# Fitting a nanobody to a mycobacterial immunity protein

A helix-borne tyrosine sits between a hydrophobic patch and a charged loop at this site on immunity protein 51, from a Mycobacteriaceae polymorphic toxin system. Every structure and binding effect here is computed, and however plausible, none has been measured.

Target: MDPFFLDDEDPASVALLLSTGDLTVDAAVEAHGHTPNGDFWTGVAEYLISNYRPDLSDVFEFDPEAGTFAAYGNRDQLLALADLMRPAVTDSDAIGALISTATAAGHEFDD

Starting nanobody: QVQLVESGGGLVQPGRSLRLSCAASGYTLSNYYIAWYRQAPGKQRELVASINSYGSTFYADSVKGRFTISRDNGKNTVYLQMNSLKPEDTAVYYCNVYAPAYWGQGTQVTVSS

Numbering is sequential along each chain, not by an antibody scheme. Edits always name binder residues, and each variant is compared with the baseline, the best design so far.

At the start, binder Y33, A35, L47 and N96 meet that tyrosine, target Y52. Binder Y98 covers the patch around target L48, P87 and L98, while binder F58 lies along the loop.

## 1. L29I+F58Y+A99V+P100V

Does L29I+F58Y+A99V+P100V reduce affinity? No, predicted affinity increases. In CDR2, binder Y58 keeps phenylalanine's contacts with target R53, P54 and D55. In CDR3, binder V99 still meets target A94, and binder V100 grazes target A97 and T101. Binder I29 makes no lasting contact, but binder Y27 gains a hydrogen bond to target D91. No single edit can take the credit, and all four enter the baseline.

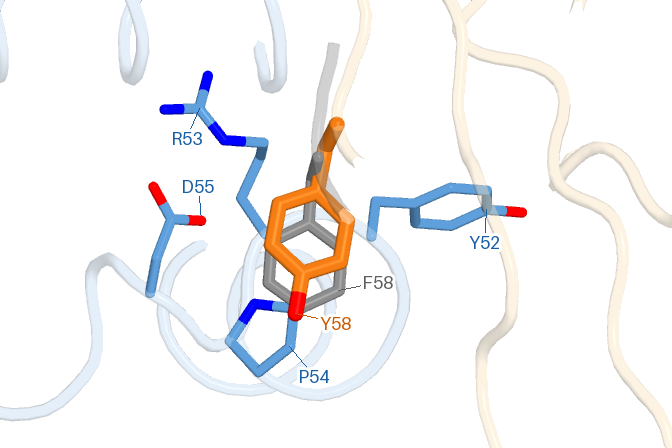
F58Y beside target Y52, R53, P54 and D55, with the old side chain gray, the new orange and the target blue. Throughout, dashed lines are the polar contacts of just the one model drawn; the text follows the consensus of the predictions, so the two can differ.

## 2. N52H

Does N52H weaken or strengthen the association? It is predicted to weaken it. In CDR2, asparagine hydrogen-bonds to target D83, whereas histidine leans on that residue and bonds to its backbone. Binder Y33 loses contact with target D83, suggesting that the ring crowds this spot.

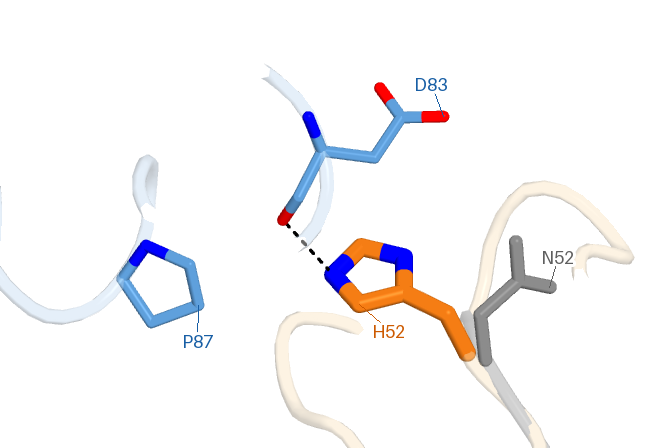
N52H beside target D83 and P87.

## 3. Y33R

Is binding increased, decreased or unchanged by Y33R? Sharply decreased in the prediction, with no reliable docking. This CDR1 tyrosine rests on target Y52, R53, D83 and L84. Arginine removes the ring and may bring a positive charge too near target R53.

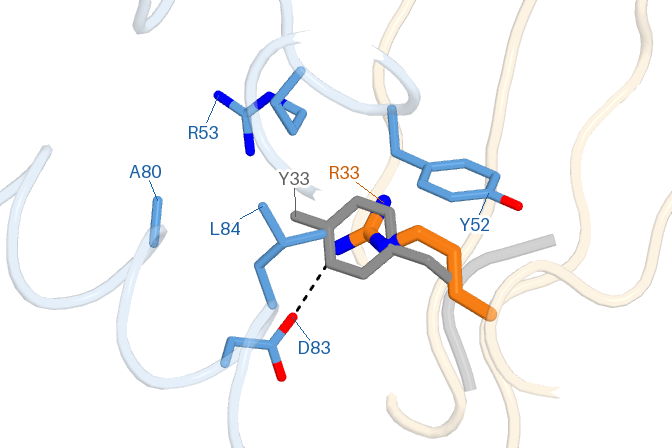
Y33R beside target Y52, R53, D83 and L84.

## 4. V99L

Does V99L weaken binding? Yes, predicted binding falls steeply. Valine sits against target A94, but leucine only brushes target Y52 and T101, and binder Y98 also leaves target A94. The longer side chain seems to displace CDR3.

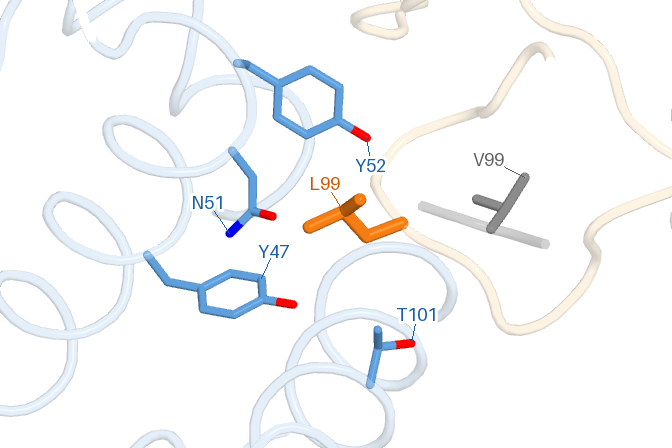
V99L near target Y52 and T101, with the old binder laid onto the new pose.

## 5. Y98M

Before Y98M goes on an order sheet, would it hurt binding? Yes, predicted binding suffers badly. The CDR3 tyrosine covers target L48, Y52, P87, A88, A94 and L98 and bonds to nearby backbone. Methionine retains only target Y52, apparently leaving the patch poorly filled.

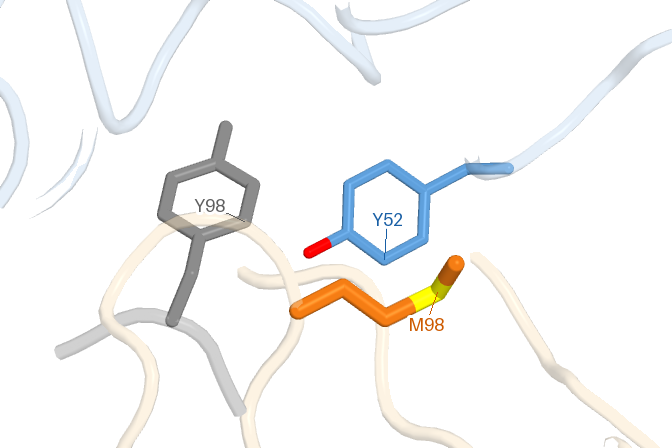
Y98M beside target Y52, with the old binder laid onto the new pose.

## 6. Y58L

Does Y58L make a better binder? No, a much worse one is predicted, without a dependable pose. Phenylalanine and tyrosine both lie along target R53, P54 and D55, so this loop probably needs a flat ring.

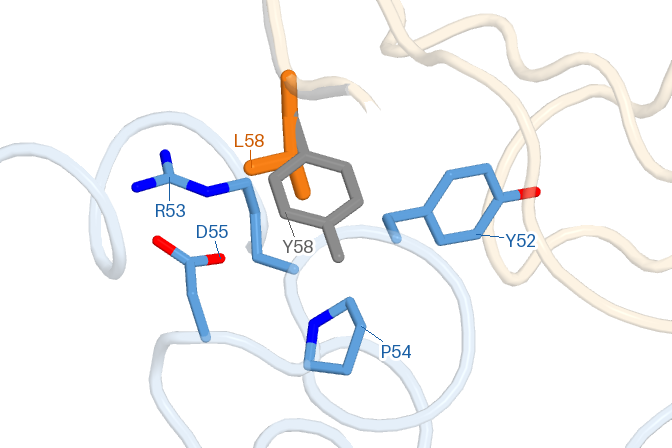
Y58L laid onto the baseline pose beside target R53, P54 and D55.

## 7. S53V+Y58L+V100F+A101F

Does S53V+Y58L+V100F+A101F reduce affinity? Yes, predicted affinity plunges, and no convincing complex forms. Binder position 53 loses a hydroxyl near target D83, and two rings replace small residues beside target A97 and T101. Y58L is damaging alone, so the others cannot be judged.

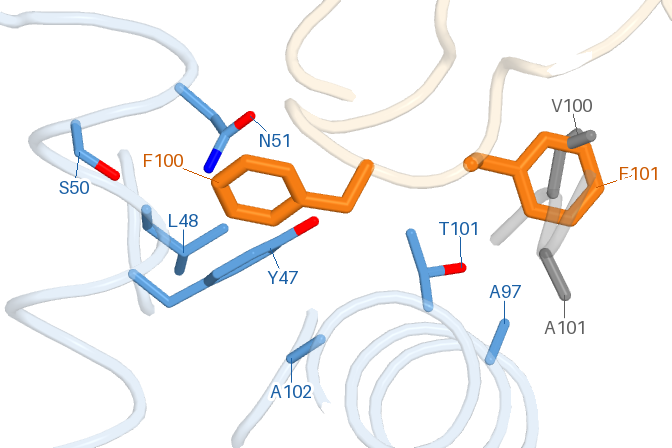
V100F+A101F laid onto the baseline pose near target A97 and T101.

## 8. Y27F+S50Q+Y98E+V99I

Does Y27F+S50Q+Y98E+V99I weaken or strengthen the association? It greatly weakens the modelled association, leaving the placement uncertain. The binder hydroxyls that bond to target D91 and the target Y52 backbone disappear, and CDR3 presents a charge to the hydrophobic patch. Any of these could contribute.

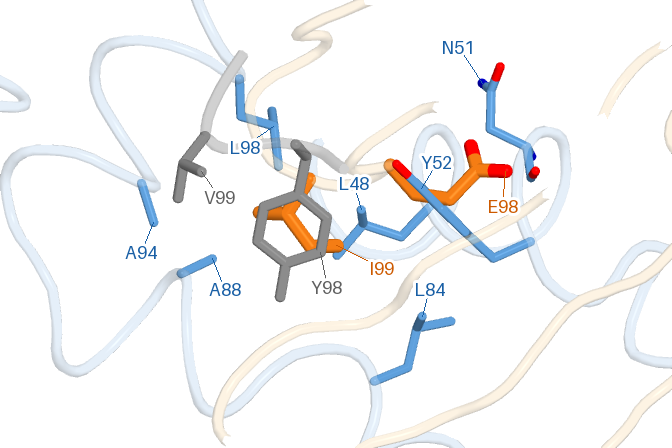
Y98E+V99I laid onto the baseline pose near target L48, Y52, A94 and L98.

## 9. Y98A

Is binding increased, decreased or unchanged by Y98A? Greatly increased, by prediction. Alanine touches only target Y52, but neighbouring binder V99 now covers target L48, P87, A88, A94 and L98. Binder N96 bonds to target Y52 and binder Y33 to the target A80 backbone, although bonds to target D91 and R53 are lost.

Alanine probably leaves room for valine to settle into the patch, which methionine may obstruct. Y98A joins the baseline.

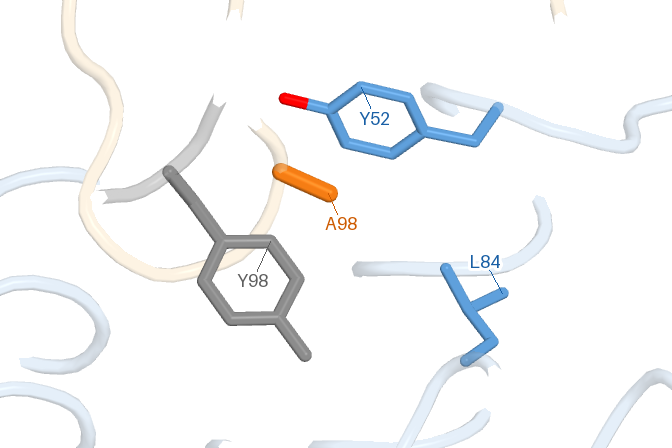
Y98A near target Y52 and L84, with the old binder laid onto the new pose.

## 10. N52F+V97K+V99W+A101Q

Does N52F+V97K+V99W+A101Q weaken binding? Yes, severely in the prediction, and no trustworthy pose emerges. All four side chains grow: near target D83, beside target Y52, within the patch and by target T101, respectively. Crowding is plausible, but no one edit is isolated.

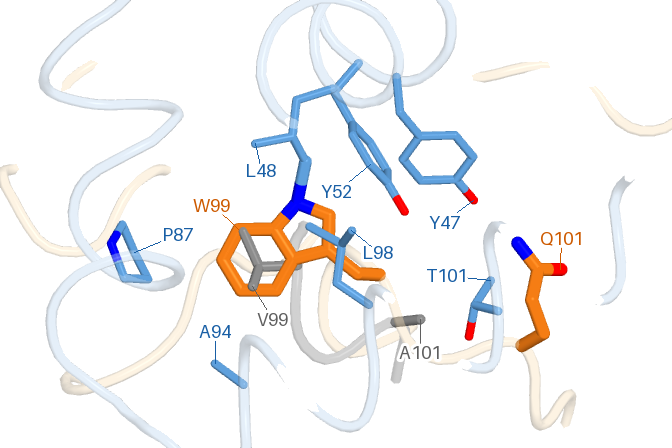
V99W+A101Q near target L48, P87, A94, L98 and T101.

## 11. Y33F

Before ordering Y33F, should we expect it to hurt binding? Yes, a large loss is predicted. Phenylalanine keeps the contacts with target R53, D83 and L84 but cannot bond to the target A80 backbone. The hydroxyl appears to matter even when the ring stays.

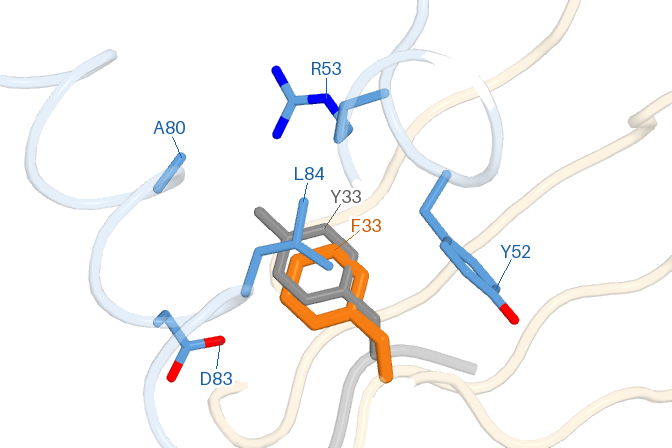
Y33F beside target R53, A80, D83 and L84.

## 12. A101S

Does A101S make a better binder? No, predicted binding is about the same. Serine meets target T101 more fully than alanine does, without evident benefit at this edge of the site. The baseline keeps alanine.

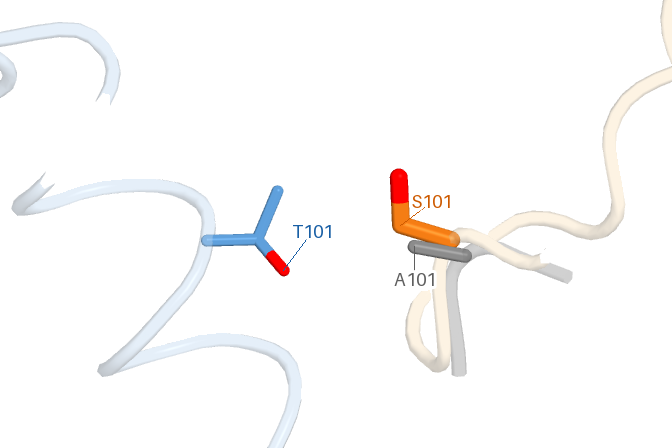
A101S beside target T101.

## 13. V99A

Does V99A reduce affinity? Yes, computed affinity drops steeply. Alanine loses target L48 and P87 and only skims target A94, A97 and L98, probably underfilling the patch. Binder Y33 also loses its bond to target A80.

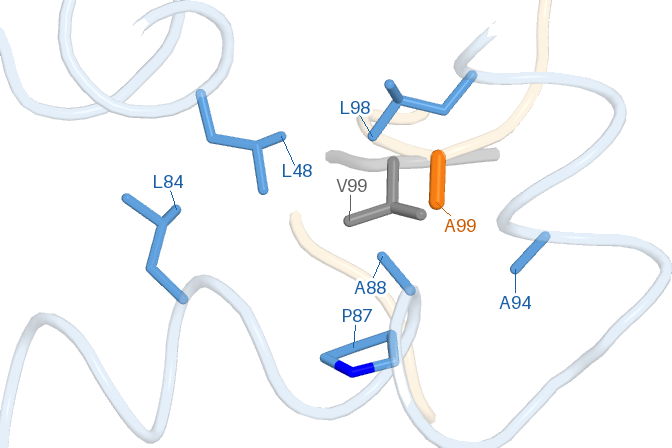
V99A near target L48, P87, A94 and L98.

## 14. A35I

Does A35I weaken or strengthen the association? It is predicted to weaken it greatly. Both residues meet target Y52 from CDR1, but isoleucine seems to push the surfaces out of register. Despite new hydrogen bonds elsewhere, binder S50 and N96 lose contacts with target Y52, and binder L47 leaves target P54.

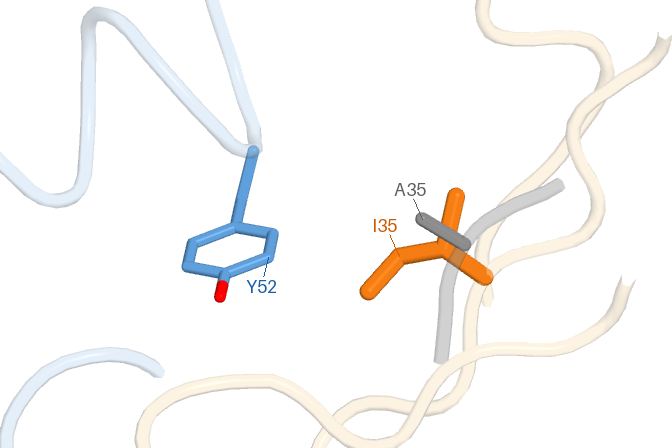
A35I beside target Y52.

## 15. Y32L

Is binding increased, decreased or unchanged by Y32L? Strongly decreased in the model. Leucine still touches target P87 from CDR1, but binder Y33 loses its bond to target A80. A ring may sit better on proline and steady its neighbour.

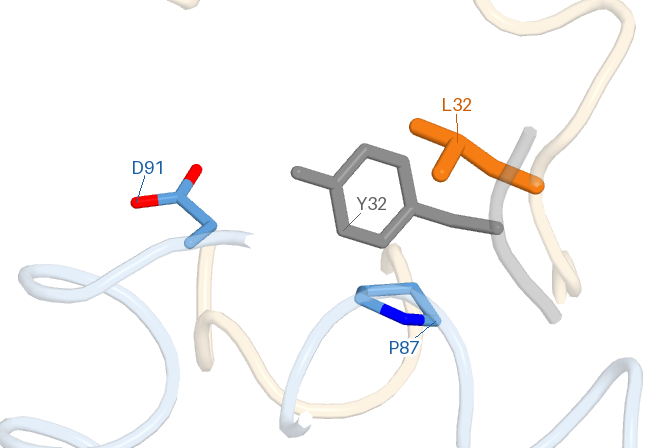
Y32L near target P87 and D91.

## 16. Y33W

Does Y33W weaken binding? Yes, predicted binding declines. Tryptophan adds packing against target Y52 and A80 and bonds to target D83, but gives up the bond to the target A80 backbone. Extra contact apparently cannot replace a well-placed hydroxyl.

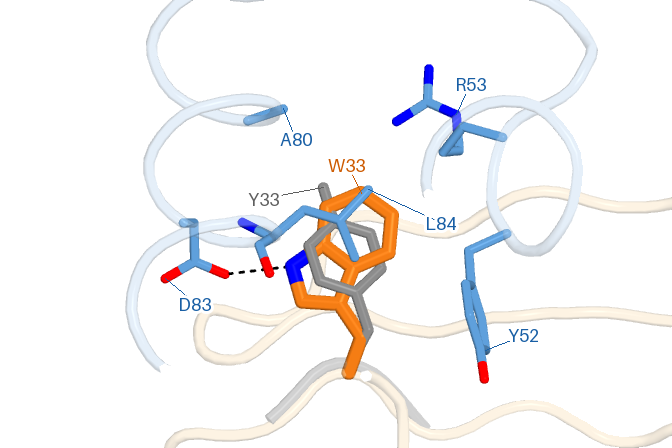
Y33W beside target Y52, R53, A80, D83 and L84.

## 17. V99L

Before V99L is ordered, now alongside binder A98, would it hurt binding? Yes, predicted binding suffers heavily. Leucine reaches the same patch residues as valine, yet binder Y33 and S53 lose their bonds to target A80 and D83. Its extra length may shift the whole binder.

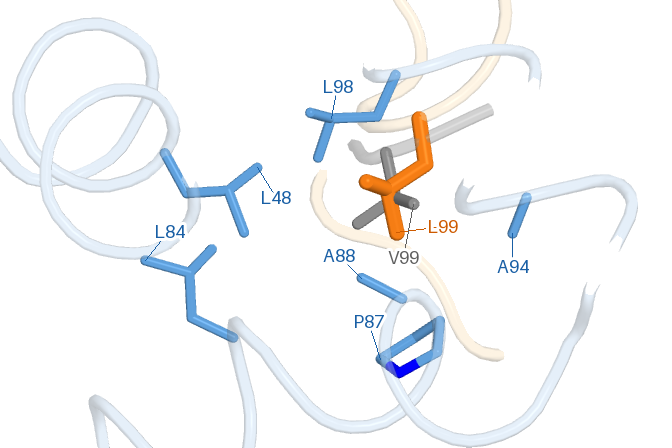
V99L near target L48, P87, A88, A94 and L98.

## 18. N52S

Does N52S make a better binder? Yes, the prediction improves. Asparagine by now only grazes target A80 and D83, and serine grazes just the latter. These contacts do not explain the gain, though reduced crowding would fit the histidine result. N52S enters the baseline.

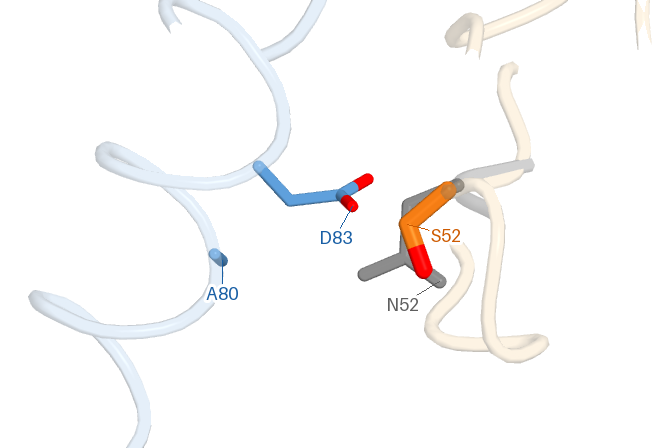
N52S near target A80 and D83.

## 19. V99A

Does V99A reduce affinity with binder S52 in place? Yes, predicted affinity falls sharply again. Valine's packing across the patch gives way to a backbone bond with target L98, and binder Y33 loses its bond to target A80. Alanine again appears too small.

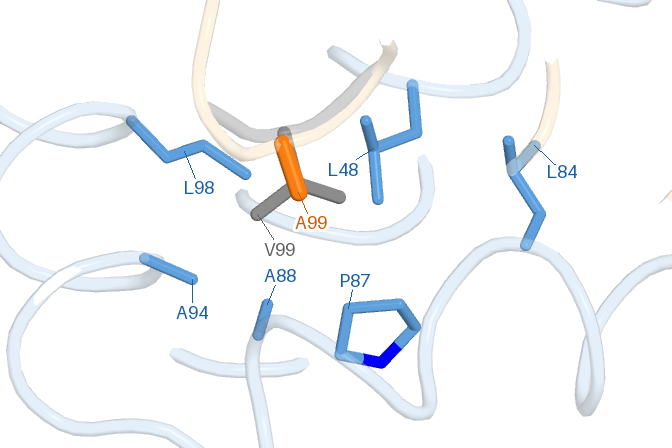
V99A near target L48, P87, A88, A94 and L98.

## What the target wants

The best design carries L29I+N52S+F58Y+Y98A+A99V+P100V. Its modelled interface is confident, and it is predicted to bind far better than the start.

Final nanobody: QVQLVESGGGLVQPGRSLRLSCAASGYTISNYYIAWYRQAPGKQRELVASISSYGSTYYADSVKGRFTISRDNGKNTVYLQMNSLKPEDTAVYYCNVAVVAYWGQGTQVTVSS

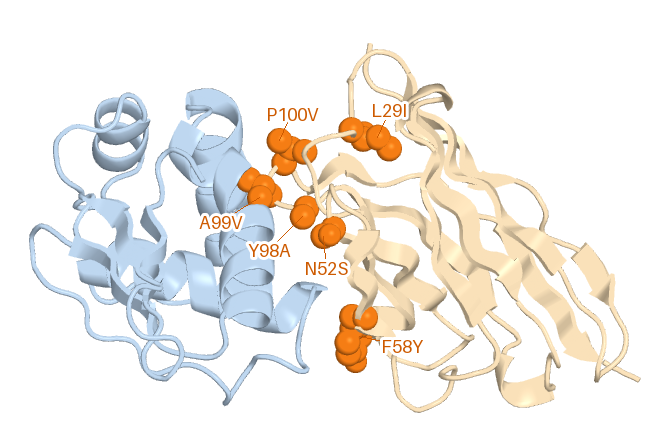
The final complex, with the target pale blue, the binder pale orange and side chains that differ from the start as orange spheres.

For the patch of target L48, P87, A88, A94 and L98, the predictions favor valine at binder position 99 with alanine at 98. Leucine at 99 appears too long and alanine too short.

Around target Y52, they favor small residues at binder positions 35 and 98. Binder N96, S50 and L47 also hold this tyrosine, and binder Y37 bonds to the target N51 backbone, though none is varied alone.

Elsewhere they favor rings: tyrosine at binder 33, bonding to target A80 and R53, tyrosine at binder 32 against target P87, and an aromatic at binder 58 along target R53 to D55. Beside target D83, serine is preferred at binder 52, while binder 101 accepts alanine or serine.

The predictions discourage losing these rings, removing the hydroxyl at binder 33, or adding bulk at binder 35, 52 or 99, even when it brings new contacts.